User: The target is a nucleotidyltransferase from Dyadobacter.

Target sequence: MNKLEMYKEAIVKLCRAHKVKSLYAFGSVLTDRFDADSDIDLIVDFTPMQVEDYADNYFDFKFSLQDIFKRPVDLLEEKAIKNPYFLQNINKQKQLVYGQ

Starting minibinder: DEEEELLAQMTPEEIEEERRIFRRMFRKFLPVLMRLARQLGMNRRQFRRFLREAAGLYLIIVRMHFPALYREYARFTRREFRRLM

This is the structural model for those sequences.
Amino acid sequence: MNKLEMYKEAIVKLCRAHKVKSLYAFGSVLTDRFDADSDIDLIVDFTPMQVEDYADNYFDFKFSLQDIFKRPVDLLEEKAIKNPYFLQNINKQKQLVYGQ
Amino acid sequence: DEEEELLAQMTPEEIEEERRIFRRMFRKFLPVLMRLARQLGMNRRQFRRFLREAAGLYLIIVRMHFPALYREYARFTRREFRRLM
């Protein structure tokens, strides 16, 4: 019943086009607290790519997702999360959207 | 500090190669960022906010991929984004 299910096909197409290995959702999008002012919280892991391609790929993916959802998307790279307790809490609550 | 420890493990040739990779990443990124800004139809105030937010996200990417020279690359990045504003 969430927005992720509504746009699943479009999200899958974007993930294939942007070298996404896995995409997870967390936060309010998975709950009844999600409302018109809520951001979409996602965690991404990309397949290997040349380092010089990373930033343009990341930004194009993020803004393409925002165009689908018509709201801000907070797109986190799992490898950039340094707080182990934050990561542990997300891992308990996250839902797979694409990949494994 | 951690940056100094990482740098101590690099040859001058490795450092220069990292600089070349960083410059290529910035050159590929900037046209994409400008295209996104045009597609969103921003006024000048919205554009400045967009650039400030983009710089923050870009610096997370820079820290992730270029930790040994992060301070140098952050100074460059902040300077370039200010010039666009």

Reply: All structures and binding outcomes here are predictions from a modelled interface, not measurements.

User: Is the binder replacement M64->L deleterious to binding?

Reply: No, it is predicted to be neutral. M64, on the binder's third helix, lies against target Y54, E77, K79 and A80. Leucine reaches only E77 and K79, but a shorter hydrophobic side chain apparently suffices. The starting design remains the current lead.

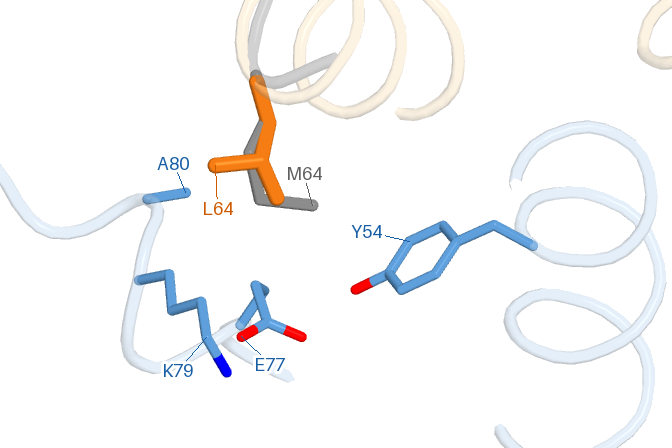
M64->L near target Y54, E77, K79 and A80, with the old side chain gray, the new one orange and target residues blue. Each close-up shows one of several predicted models, with close polar atoms joined by dashes; the description keeps to bonds found in a majority of the models.

User: How does M64->N compare with the current lead?

Reply: It probably underperforms by a wide margin, so M64 stays. Asparagine only grazes target A80 and K82, while binder L33 and L40 lose their contacts with target F59 and F63, respectively. A small polar group seems a poor substitute for a nonpolar one here.

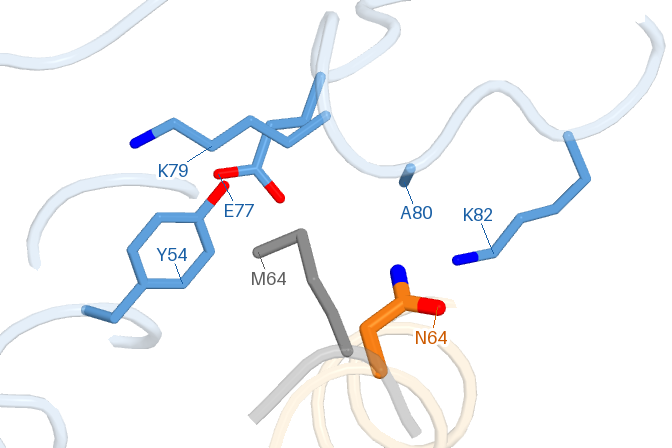
M64->N near target Y54, E77, K79, A80 and K82.

User: Does the K28->Y variant have improved binding?

Reply: No, predicted binding declines sharply, and K28 stays. This lysine, on the binder's second helix, touches target E52 and forms a salt bridge with D53. The tyrosine variant has no reliable modelled placement, so its contacts cannot explain the drop.

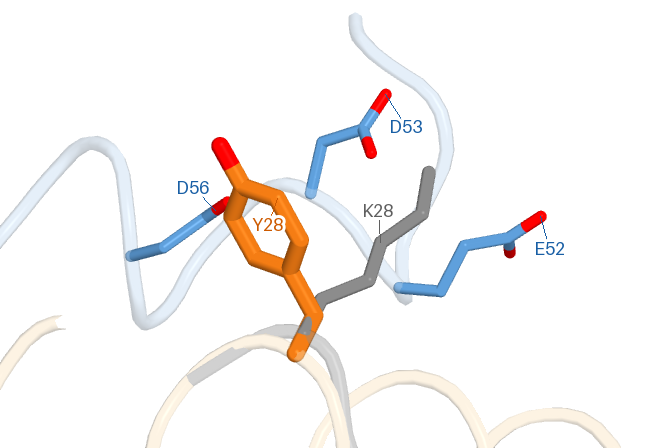
K28->Y laid onto the earlier design's pose, near target E52, D53 and D56.

User: Is binding worse or better with L57->E?

Reply: Better, in the prediction, and this variant becomes the current lead. On the third helix, glutamate keeps leucine's contacts with target F59 and K62 and adds a salt bridge to K62. That charge pairing plausibly explains the gain. Binder Y58 also reaches target F59, although binder R24 and M64 lose some contact with the target.

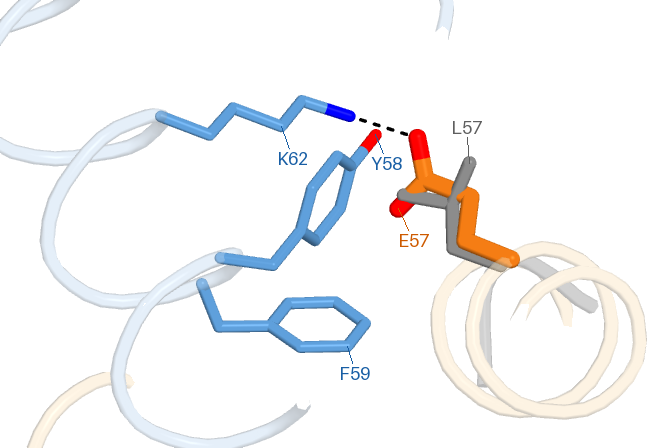
L57->E near target Y58, F59 and K62.

User: In which direction does I61->L shift affinity?

Reply: Downward; predicted affinity drops, so I61 stays. Both side chains sit against target Y54, A55 and Y58, and binder M64 even regains target K79. The contacts do not explain the loss, though isoleucine's branching may fit this surface better.

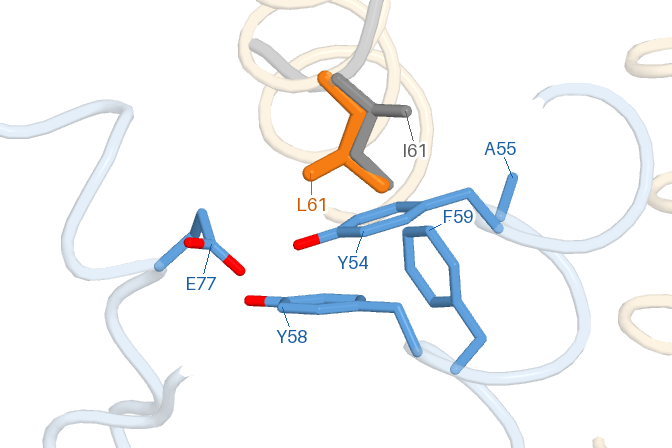
I61->L near target Y54, A55, Y58, F59 and E77.

User: Is M64->D deleterious to binding?

Reply: Yes, it is predicted to be strongly deleterious and is not kept. Methionine's contacts with target Y54, E77 and A80 give way to a negative charge close to E77. The binder shifts, its L36 and A54 losing target F59 and its L40 losing F63. Repulsion probably contributes, but the asparagine result suggests that losing hydrophobic bulk is already costly.

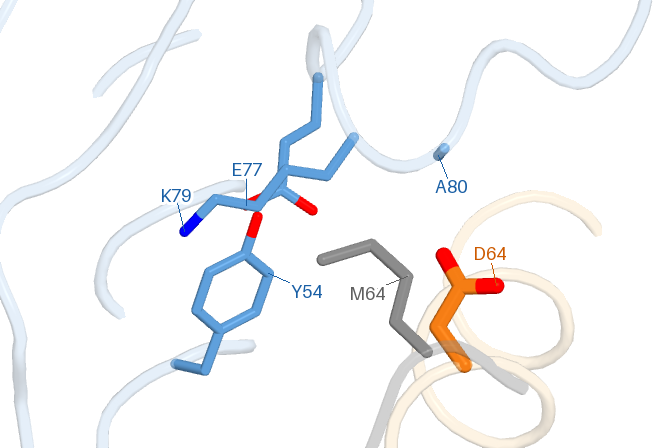
M64->D near target Y54, E77, K79 and A80.

User: How does L36->R compare with the current lead?

Reply: It probably outperforms it and is carried forward, alongside E57, in the current lead. L36, on the second helix, touches target F59 and F63. Arginine keeps the F63 contact, hydrogen-bonds to that residue's backbone and forms a salt bridge with target D67. Binder V32 gains target F59 and D60, and binder I21 gains E52, while binder L40 loses F63. A long polar side chain may suit this border between aromatic and acidic surface.

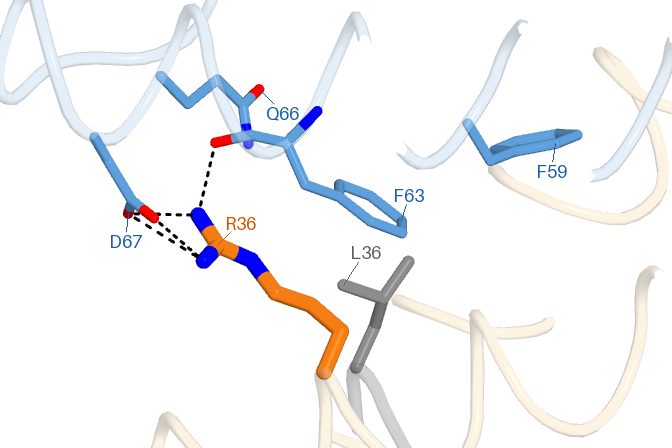
L36->R near target F59, F63, Q66 and D67.

User: Does the K28->Q variant have improved binding?

Reply: No, predicted binding is on a par, so K28 stays. Glutamine trades the salt bridge with target D53 for hydrogen bonds to D53, D56 and the backbone of E52. These may compensate, and a positive charge appears optional here.

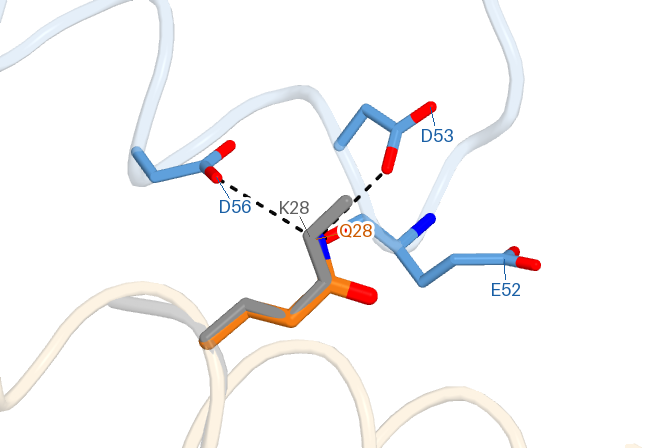
K28->Q near target E52, D53 and D56.

User: Is binding worse or better with H65->W?

Reply: Neither; it is predicted to be unchanged, and H65 stays. At the end of the third helix, both rings rest against target V51 and Y54. The larger one finds no new partner, and binder M25 loses contact with V51.

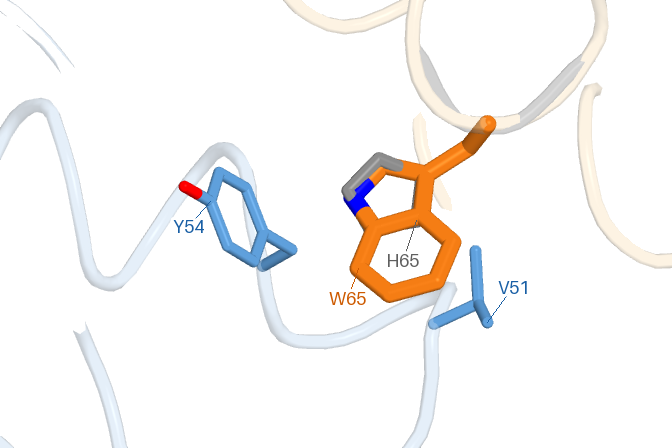
H65->W near target V51 and Y54.

User: In which direction does H65->L shift affinity?

Reply: In neither direction; computed affinity is about the same, and the current lead stands. Leucine also covers target V51 and Y54, again with binder M25 losing V51. Covering this patch apparently does not require a ring.

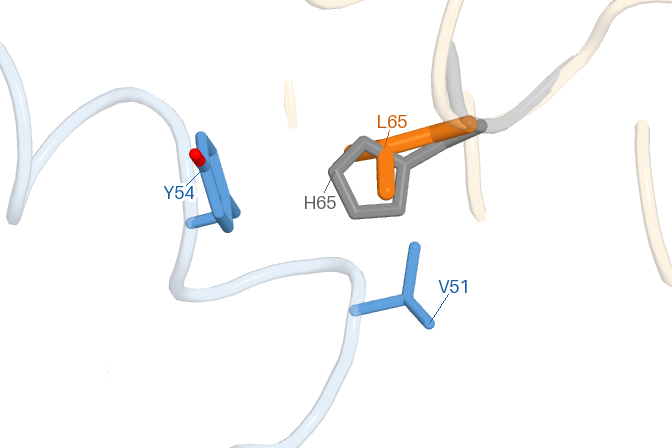
H65->L near target V51 and Y54.

User: Is Y58->D in the binder deleterious to binding?

Reply: Yes, severely so in the prediction, and the tyrosine stays. From the third helix it leans on target A55 and F59. The aspartate variant cannot be placed with confidence, so any reason is tentative, but a short, charged group is probably ill suited to this nonpolar surface.

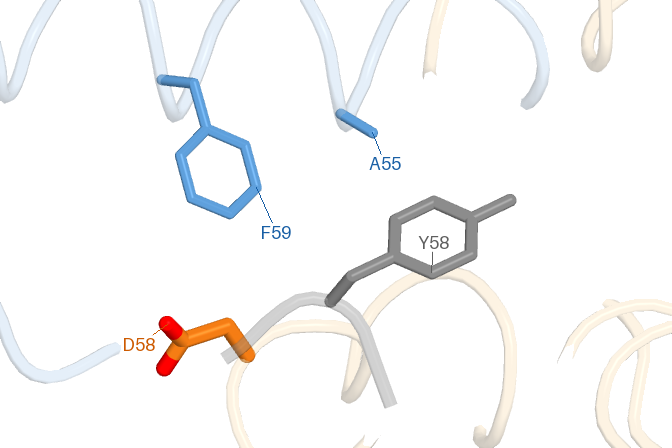
Binder Y58->D laid onto the earlier design's pose, near target A55 and F59.

User: How does I21->K compare with the current lead?

Reply: It probably matches it, so I21 stays. On the second helix, lysine touches target V51 and E52 just as isoleucine does, and binder R24 gains contact with E52. The new charge forms no salt bridge, and lysine's carbon chain may simply stand in for isoleucine.

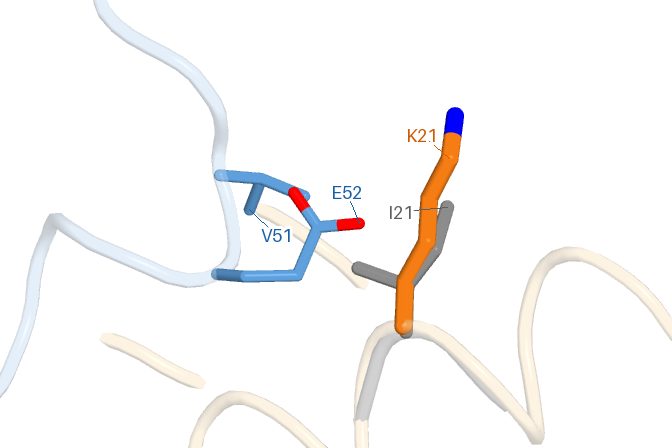
I21->K near target V51 and E52.

User: Does the R36->Q variant have improved binding?

Reply: No, modelled binding is on a par, and R36 stays. Glutamine still lies against target F63 but lacks both the backbone hydrogen bond and the salt bridge to D67. Those bonds therefore seem dispensable, and arginine's earlier gain may owe more to placing a polar side chain here.

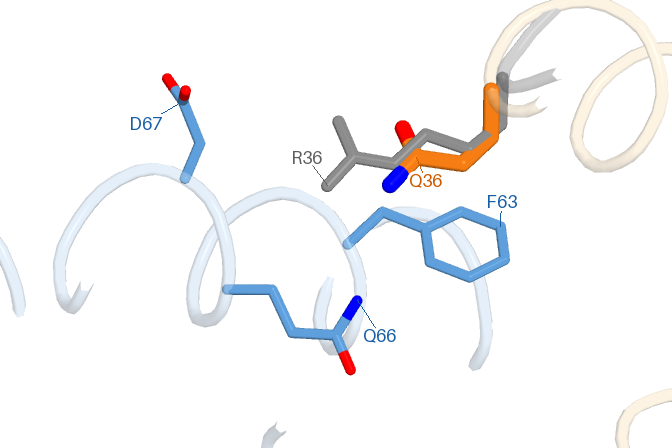
R36->Q near target F63, Q66 and D67.

User: Is binding worse or better with K28->W?

Reply: Neither; the prediction is essentially unchanged, and K28 stays. Tryptophan only brushes target E52, D53 and D56, with no salt bridge. Since it is tolerated, neither bulk nor loss of charge accounts for the tyrosine result, which remains unexplained.

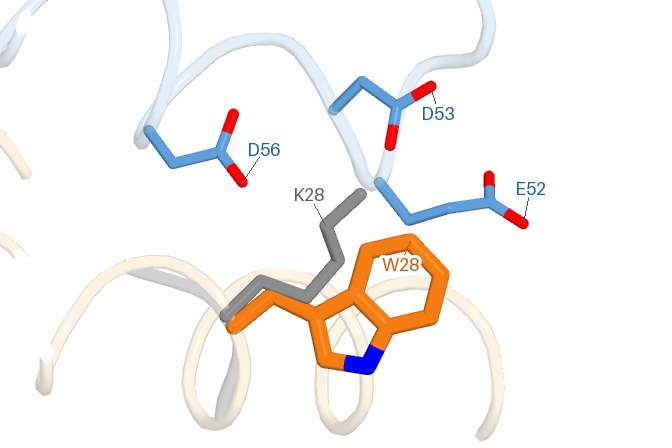
K28->W near target E52, D53 and D56.

User: In which direction does F50->L shift affinity?

Reply: Neither way; affinity is likely unchanged, so F50 stays. On the third helix, leucine preserves the contact with target F63, although binder R36 loses its hydrogen bond to the F63 backbone. Nonpolar contact seems sufficient without an aromatic ring.

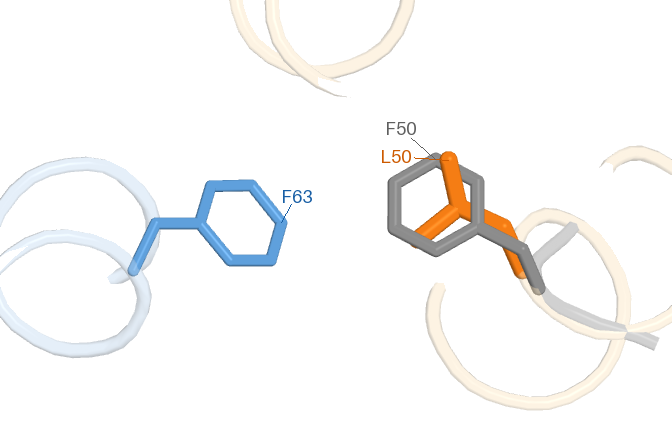
F50->L near target F63.

User: Is F29->N deleterious to binding?

Reply: No, it is predicted to be neutral, and F29 stays. From the second helix, asparagine touches target A55 and F59 as phenylalanine does. The contacts do not show why a polar group is tolerated against this hydrophobic surface.

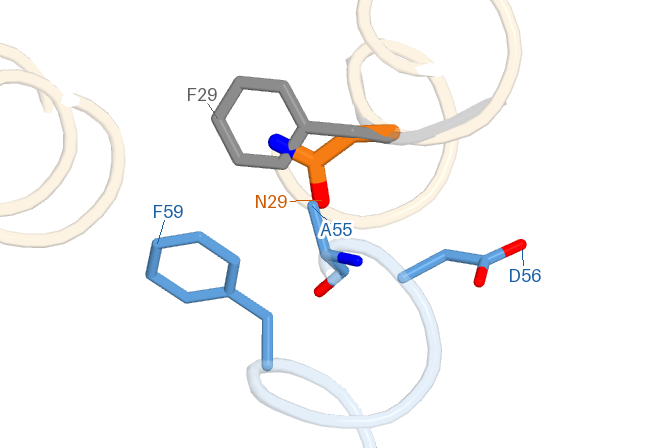
F29->N near target A55, D56 and F59.

User: Which design is best overall?

Reply: The one carrying L57->E and L36->R. It is predicted to bind far better than the starting design, with a confidently modelled interface.

Final sequence: DEEEELLAQMTPEEIEEERRIFRRMFRKFLPVLMRRARQLGMNRRQFRRFLREAAGEYLIIVRMHFPALYREYARFTRREFRRLM

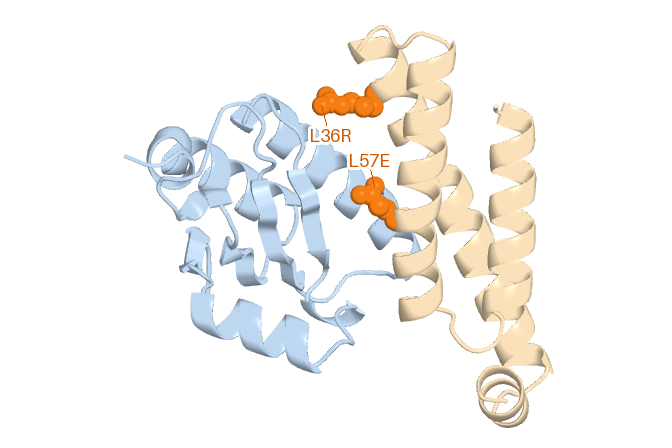
The final complex, with the target pale blue, the binder pale orange and the side chains that differ from the start as orange spheres.

User: What does this target want from a binder?

Reply: The predictions favor two helices covering the target's hydrophobic stretch of V51, Y54, A55, Y58, F59 and F63. On the binder, they favor keeping tyrosine at 58, isoleucine at 61, and methionine or leucine at 64. Binder M25, V32, L33 and F66 also line this surface, though no variant tests them.

Around that stretch, the predictions favor glutamate at binder position 57, paired with target K62, and a long polar residue at binder position 36, arginine or glutamine, against target F63. Binder positions 21, 29, 50 and 65 accept the alternatives tried without predicted gain, and position 28 accepts lysine, glutamine or tryptophan.

The binder replacements predicted to weaken binding, and so best avoided, are asparagine or aspartate at 64, aspartate at 58, leucine at 61 and, for unclear reasons, tyrosine at 28.